Client: The target is a PadR family transcriptional regulator from Brochothrix thermosphacta: MESELKISSQMLKGILEGCILIVISRETVYGYEMNKKLQAFGFSPLSEGTIYPLLLKLQNKGLIESEQRLSPDGPKRKYFSLSDTGQVECERFIQQWRILRHSVDQLIEGGGSCDEGTNS

The starting antibody Fv is: VH: QVQLVQSGAEVKKPGSSVKVSCKASGGNVDSSTISWVRQAPGQGLEYLGWINMGNGITRYNEKFKGRVTITADKSTSTAYMELSSLRSEDTAVYYCARDQQIGNTYTKLAYWGQGTMVTVSS VL: DVVMTQSPLSLPVTLGQPASISCRSSQSLLKGNVPTMLYWFQQRPGQSPRRLIYKVSNRDSGVPDRFSGSGSGTDFTLKISRVEAEDVGVYYCMQHVGPIYTFGQGTKLEIK

Predicted complex (target, then binder):
């Protein structure tokens, strides 16, 4: 019954912007594709009401750029790419994540009381 | 009209520092990137680093390993490049250059300053 | 580190004849469907560099249409269809696939 744990919105909030930068660093994308790209890596579906404001926020911060181009299926769409400063922030996010992941994993391996039932 | 006006020529001794200014005017300075490029006598162009005038984010060429510092004064629309521990091979013309905004994109090194000659001699 | 290699380094040309300058990168500048960040600059004697071409093939405003850029991946070309006296100078390619910029060595164009 509790096998499907959802990550809290608070935890995701700090991570999604960095993840969006990583996706965009690989290729330009339009907003609809962003959700599909994130889902391919195991993220839960996000609404367009969540993705679009994040893209605008990143653009307003100067981290991503946009232009309209013809899509493979014909209509013009707004495609997003990293700015120079966005690339720097993407690299910074990746380094920060690796540090955080290592630190949290070290705490877990230190035998946290939440692990229940392990005695040496 | 976009303009970049640099500070005047400098003569420096080895081991000292130099700070070159680049005043930007015209267009949307607050979101633009100012880059620094140098050219030793008879040589090609060499990138030093850049700063985003709006958010202060910088990136440097690793060749200079902490000898270069790029800063900005947003209130005067002026970028600065400081090069420390000067050597004779740092003798060069130092240029600033600015990106151009096209819609929601920026293309790099579109507008160039007049250059600042820095001579390092004992 | 992406190295940009230009050829020739010296290019004597007769007035009115075409000129072609090659720029090769040490690794592909392709990055998915991102426009390729390959630029061309002209430096006339005694002047600051001037941008001619951005993103492989886009001419800047005020650049004559006798200048054209092309290429993909690792190989790029700047062409001048008919060289004029004012085209004398040094030409540089530059890449910025990431936030790091690298220039070619330059090609000095001279009139024979």
């Amino acid at each position: 019954m509790e096998s499907e744990l959802k990550i809290s919105s608070q935890m995701l909030k700090g991570i999604l912007e960095g993840c969006i930068l990583i996706v965009i660093s690989r290729e330009t994308v339009y907003g609809y594709e962003m959700n599909k790209k994130l889902q391919a890596f195991g993220f839960s579906p996000l609404s367009e009401g969540t993705i679009y404001p994040l893209l605008l926020k990143l653009q307003n911060k100067g981290l991503i750029e946009s232009e309209q181009r013809l899509s493979p299926d014909g209509p013009k769409r707004k495609y997003f790419s990293l700015s120079d400063t966005g690339q720097v922030e993407c690299e910074r996010f990746i380094q920060q994540w690796r540090i955080l992941r290592h630190s949290v994993d070290q705490l877990i391996e230190g035998g946290g009381s939440c692990d229940e039932g392990t005695n040496s | 009209q976009v303009q970049l006006v640099q500070s005047g020529a400098e003569v420096k001794k080895p081991g000292s520092s130099v700070k070159v200014s680049c005043k930007a005017s015209g267009g949307n300075v607050d979101s633009s990137t100012i880059s620094w490029v140098r050219q030793a006598p008879g040589q090609g162009l060499e990138y030093l680093g850049w700063i985003n005038m709006g958010n202060g984010i910088t990136r440097y060429n690793e060749k200079f390993k902490g000898r270069v510092t790029i800063t900005a004064d947003k209130s005067t629309s002026t970028a600065y490049m400081e090069l420390s521990s000067l050597r004779s091979e740092d003798t060069a013309v130092y240029y600033c250059a600015r990106d151009q905004q096209i819609g929601n994109t920026y293309t790099k090194l579109a507008y160039w300053g007049q250059g600042t000659m820095v001579t390092v001699s004992s | 580190d992406v190295v940009m290699t230009q050829s020739p380094l010296s290019l004597p040309v007769t007035l009115g004849q075409p000129a072609s300058i090659s720029c090769r990168s040490s690794q592909s500048l392709l990055k998915g469907n991102v426009p390729t960040m390959l630029y061309w600059f002209q430096q006339r004697p005694g002047q600051s560099p001037r941008r001619l071409i951005y993103k492989v093939s886009n001419r800047d405003s005020g650049v004559p249409d006798r200048f054209s850029g092309s290429g993909s991946g690792t190989d790029f070309t700047l062409k001048i269809s008919r060289v004029e006296a004012e085209d004398v100078g040094v030409y540089y390619c530059m890449q910025h696939v990431g936030p790091i910029y690298t220039f070619g060595q330059g090609t000095k164009l001279e009139i024979k």

What is the site like?

Consultant: It spans helices, strands and loops. Acidic target residues such as E65, E67, D84 and E91 lie among others, including R69, Y79, T85 and V88. All structures and binding effects here are computed, and none is measured. Numbering runs sequentially along each chain, and the parent is the best design so far.

Client: What does heavy-chain R59->H do?

Consultant: The starting design has no reliable docking arrangement, so R59 has no known partners. The mutant is predicted to bind more weakly. Histidine is shorter and mostly neutral, so reach or charge may matter.

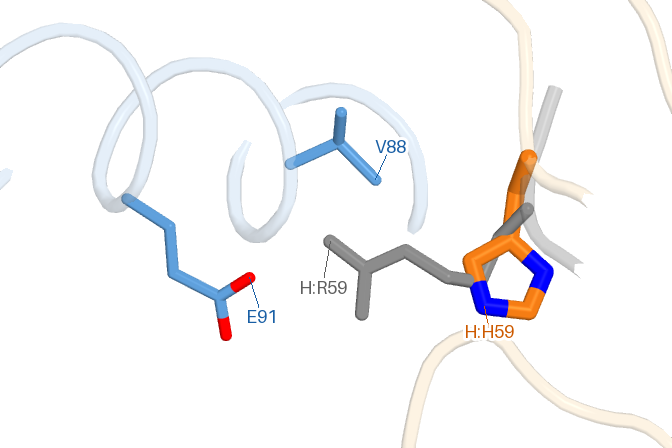
Heavy-chain R59->H, with the old side chain gray, the new one orange, and target V88 and E91 blue. Throughout, dashed lines are the polar contacts of just the one model drawn; a bond that most other predictions lack is treated as absent in the text.

Client: And heavy-chain Y106->R with light-chain N33->Y?

Consultant: Neither original residue can be placed against the target. By the model, this mutant is less likely to bind, and the effects of its substitutions cannot be separated.

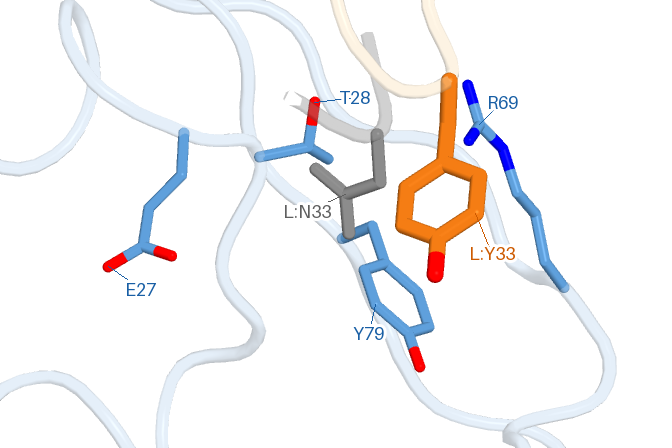
Light-chain N33->Y with target E27, T28, R69 and Y79.

Client: What about heavy-chain K108->R?

Consultant: The lysine's partners are uncertain too. The mutant is predicted to bind more weakly. Since the charge is retained, arginine's bulkier tip may be responsible.

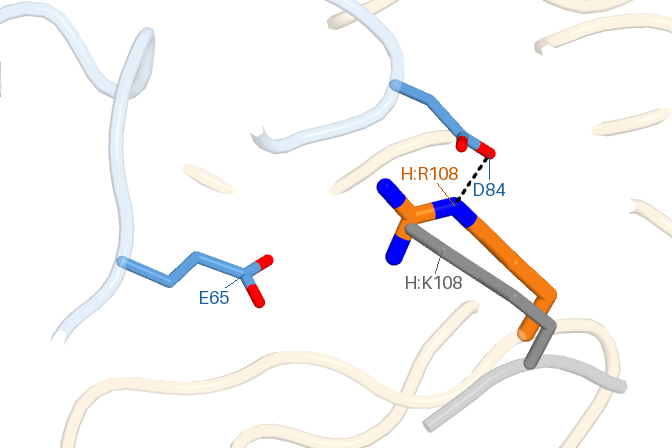
Heavy-chain K108->R with target E65 and D84.

Client: How does light-chain N33->Q fare?

Consultant: N33 has no dependable contacts to compare. Lengthening its amide side chain leaves the design less likely to bind, by the model, with no trustworthy structure to say why.

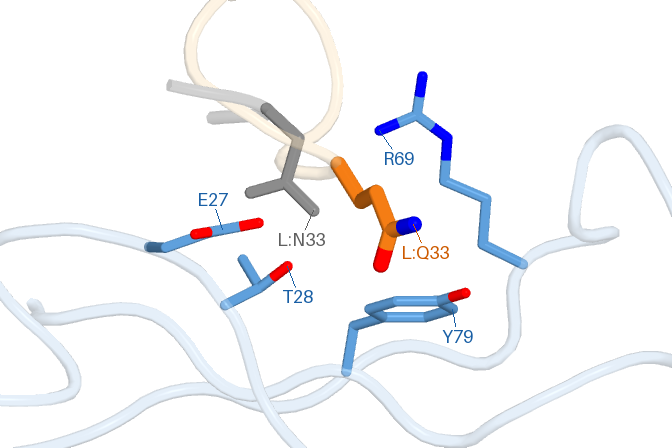
Light-chain N33->Q alongside target E27, T28, R69 and Y79.

Client: And heavy-chain N104->D?

Consultant: What N104 touches in this parent is unresolved. The mutant is predicted to bind more weakly. Aspartate adds negative charge and removes a hydrogen-bond donor, either of which might matter.

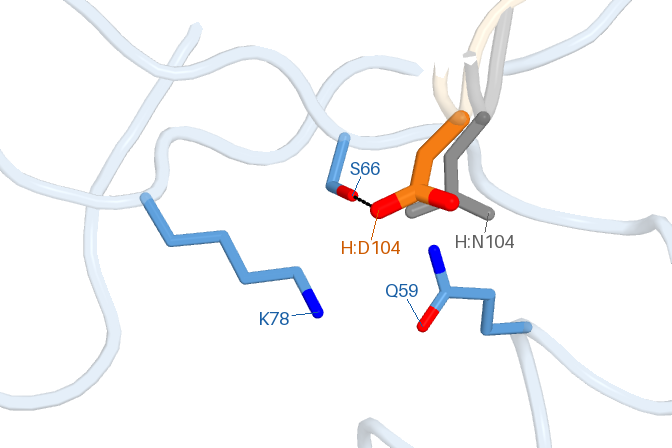
Heavy-chain N104->D with target Q59, S66 and K78.

Client: What of its neighbour, heavy-chain T105->N?

Consultant: T105 cannot be placed reliably either. The model makes this mutant less likely to bind, with no clear structural cause. The starting design remains the parent.

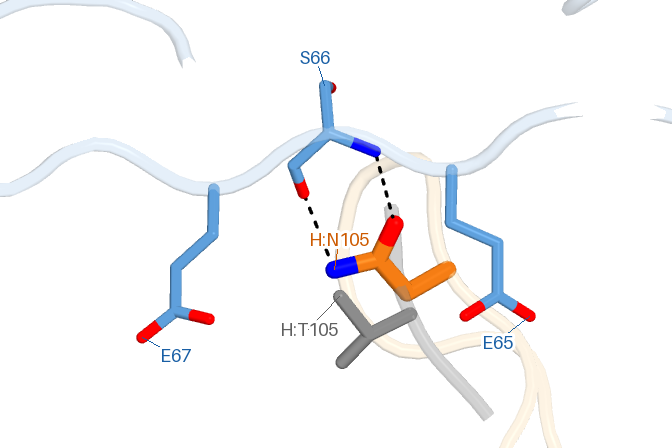
Heavy-chain T105->N with target E65, S66 and E67.

Client: What happens with light-chain G32->N and P35->N together?

Consultant: The glycine and proline have no assignable contacts. This mutant is predicted to bind far more tightly and becomes the parent. It docks in a defined way, with light-chain N35 hydrogen bonding to target E67 and R69, while light-chain N32 grazes target S25 and S81. An amide can both donate and accept hydrogen bonds, which plausibly suits neighbouring acidic and basic residues. Replacing glycine and proline may also reshape the CDR-L1 loop, and neither substitution can take sole credit.

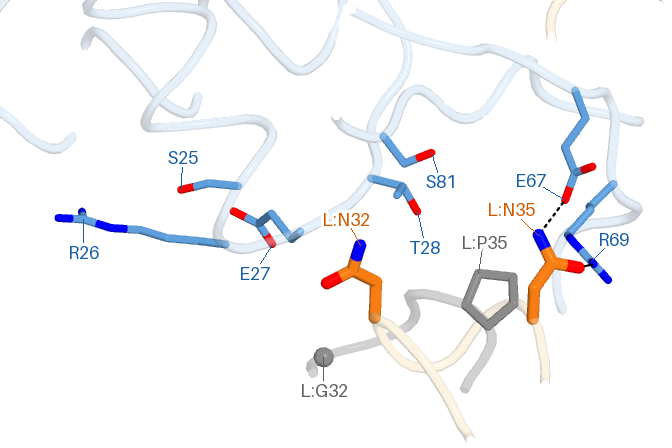
Light-chain G32->N and P35->N with target residues including S25, E67, R69 and S81.

Client: And heavy-chain T58->L?

Consultant: T58, in CDR-H2, makes no lasting contact with the target. The mutant is more likely to bind, by the model, so the leucine is carried forward. It only brushes target V88, and heavy-chain N52 loses its hydrogen bond to target T85, so the contacts do not explain the gain.

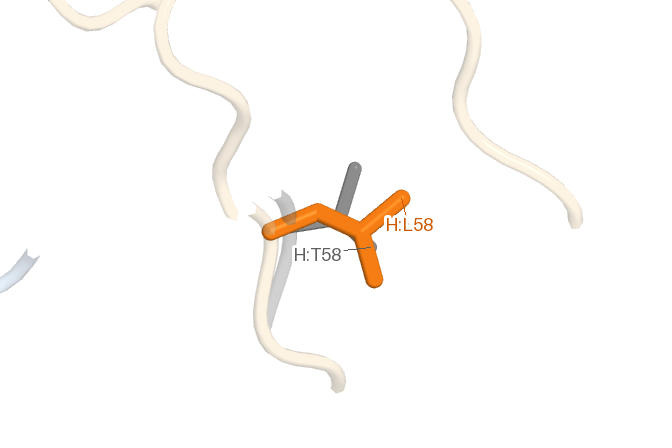
Heavy-chain T58->L, with no target residue near enough to draw.

Client: What does heavy-chain R59->I do to this parent?

Consultant: Here R59 rests against target V88 and forms a salt bridge with target E91. The mutant is predicted to bind far more weakly. Isoleucine scarcely reaches V88 and cannot pair with E91, and heavy-chain Y106 leaves target S83. New contacts elsewhere, including a salt bridge from light-chain K31 to target D84, do not compensate. The position probably needs a long, positive side chain.

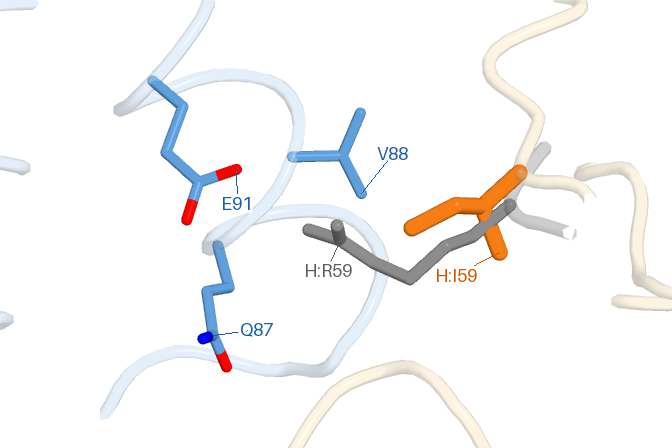
Heavy-chain R59->I with target Q87, V88 and E91.

Client: How about heavy-chain N52->E with heavy-chain R59->K?

Consultant: N52 lies against target T85, while R59 engages target V88 and E91. By the model, the mutant is less likely to bind. The new glutamate hydrogen bonds to T85, and the lysine still meets V88 but lacks the E91 salt bridge. That suggests arginine's reach and geometry matter beyond its charge, although the glutamate could also carry a cost.

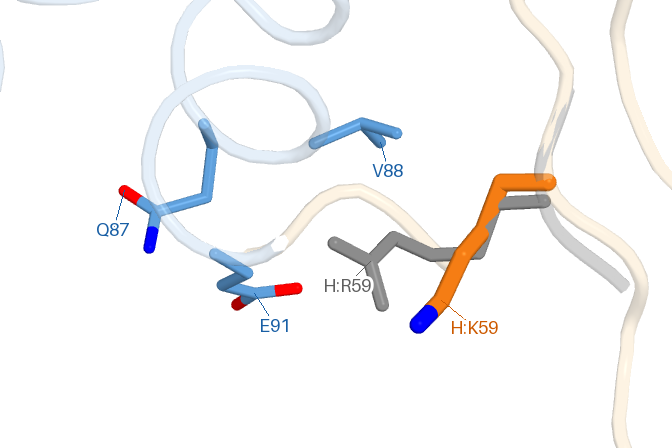
Heavy-chain R59->K with target Q87, V88 and E91.

Client: And light-chain K31->L?

Consultant: K31, in CDR-L1, makes only glancing contact with target D84. With leucine there, the design is predicted to bind more weakly. Leucine finds no stable partner, though light-chain H96 now lies against D84. Even a loosely placed positive charge may help near this acid.

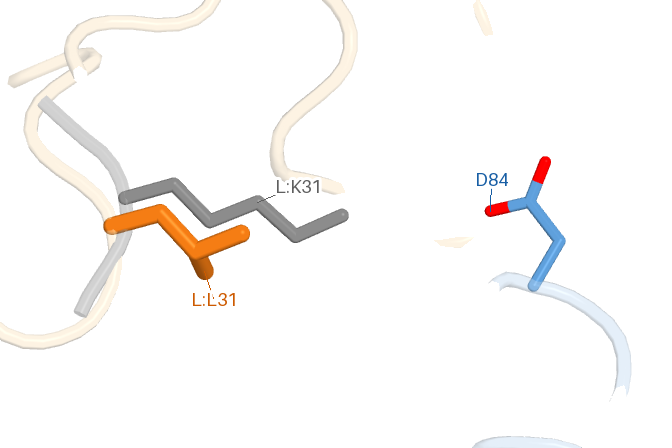
Light-chain K31->L with target D84.

Client: What about heavy-chain I57->E?

Consultant: I57, in CDR-H2, sits against target T85 and V88. This mutant is less likely to bind, by the model. Glutamate keeps touching V88 and gains a salt bridge with target R92, but also presses against target E89. Repulsion between the acids and the loss of a hydrophobic side chain probably outweigh the new pairing.

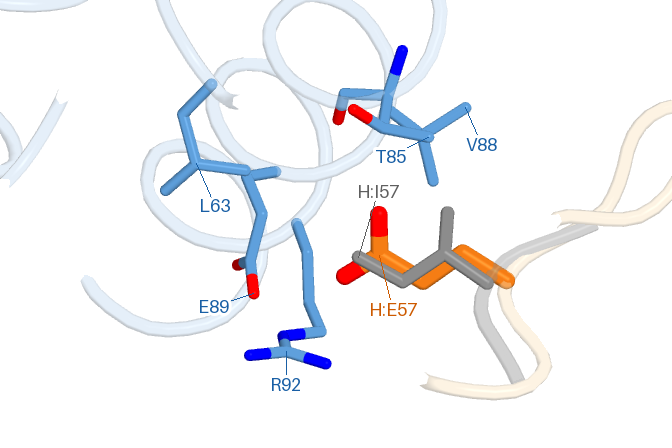
Heavy-chain I57->E with target L63, T85, V88, E89 and R92.

Client: How does light-chain V34->F fare?

Consultant: V34, in CDR-L1, touches target T28 and R69. The mutant is predicted to bind more tightly and becomes the parent. Phenylalanine keeps those contacts and extends to target E67 and Y79, while a backbone hydrogen bond forms with R69. Light-chain N32 trades a backbone hydrogen bond with T28 for contact with target E27. The broad ring likely covers this patch more fully than valine.

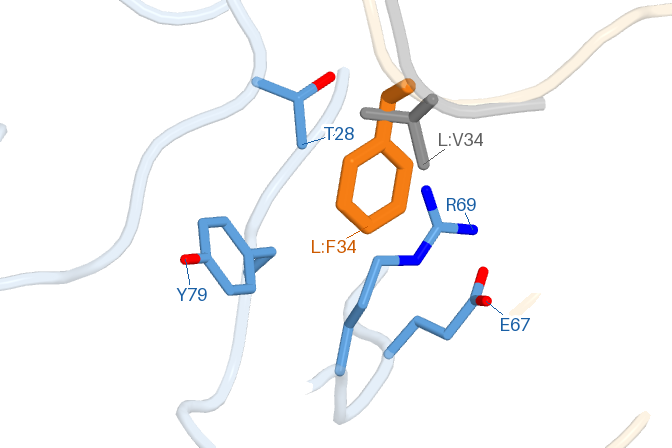
Light-chain V34->F with target T28, E67, R69 and Y79.

Client: And heavy-chain N55->H?

Consultant: N55, in CDR-H2, just skims target K61. Predicted binding is essentially unchanged, so the parent stays. Histidine hydrogen bonds to the K61 backbone and leans on target T85, but these added contacts bring no evident benefit.

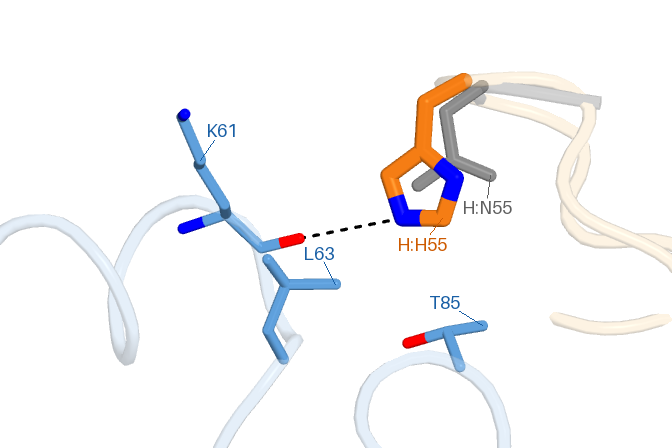
Heavy-chain N55->H with target K61, L63 and T85.

Client: What does heavy-chain T105->H do?

Consultant: T105, in CDR-H3, rests on target E65. The mutant is predicted to bind more weakly. Histidine touches target E65 and E67, and light-chain K55 gains a salt bridge with E67, but heavy-chain Y106 loses contact with target G62 and S83. Since asparagine also fares worse here in the starting design, threonine's compact, branched shape may help position the loop.

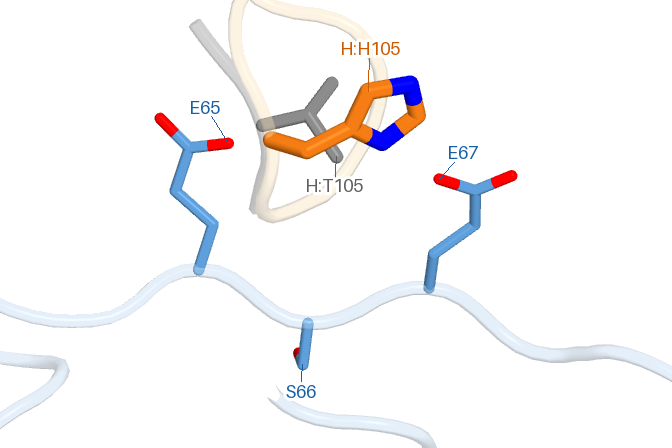
Heavy-chain T105->H with target E65, S66 and E67.

Client: Which design is best overall?

Consultant: It carries heavy-chain T58->L and light-chain G32->N, V34->F and P35->N. It is predicted to bind far more tightly than the start, with a confidently modelled interface. Its sequence is: VH: QVQLVQSGAEVKKPGSSVKVSCKASGGNVDSSTISWVRQAPGQGLEYLGWINMGNGILRYNEKFKGRVTITADKSTSTAYMELSSLRSEDTAVYYCARDQQIGNTYTKLAYWGQGTMVTVSS VL: DVVMTQSPLSLPVTLGQPASISCRSSQSLLKNNFNTMLYWFQQRPGQSPRRLIYKVSNRDSGVPDRFSGSGSGTDFTLKISRVEAEDVGVYYCMQHVGPIYTFGQGTKLEIK

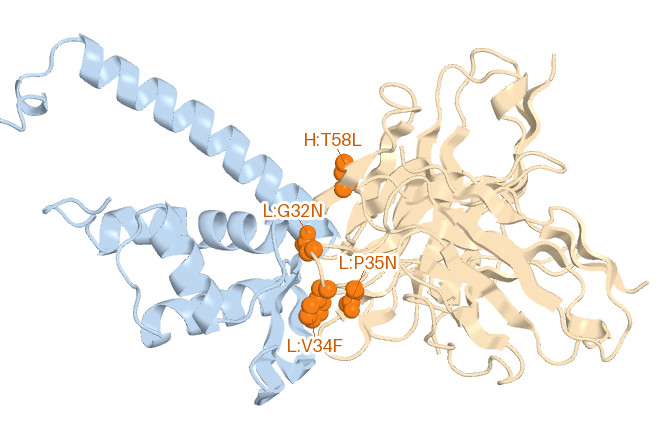
The whole final complex, with the target pale blue, the binder pale orange and side chains that differ from the start as orange spheres.

Client: What does this target want from a binder?

Consultant: The predictions favor an aromatic ring at light-chain position 34, covering target T28, E67, R69 and Y79. They also favor light-chain N32 and N35, assessed only as a pair, which hydrogen bond to the target's S25 backbone and to its E67 and R69, respectively.

Around target T85 and V88, they favor hydrophobic contact from heavy-chain W50 and I57, with heavy-chain R59 reaching target E91. Leucine at heavy-chain position 58 is preferred for unclear reasons. Target D84 takes a salt bridge from heavy-chain K108 and hydrogen bonds from light-chain H96 and Y101. In heavy-chain CDR-H3, neutral N104 hydrogen bonds to target S66, compact T105 meets target E65, and aromatic Y106 covers target G62, E65 and S83.

The predictions argue against acids at heavy-chain positions 57 and 104, and against replacing heavy-chain R59, T105 or K108 or light-chain K31 or N33. Keeping a charge or adding a contact is not enough in itself, since the favored side chains also appear to fit their neighbours.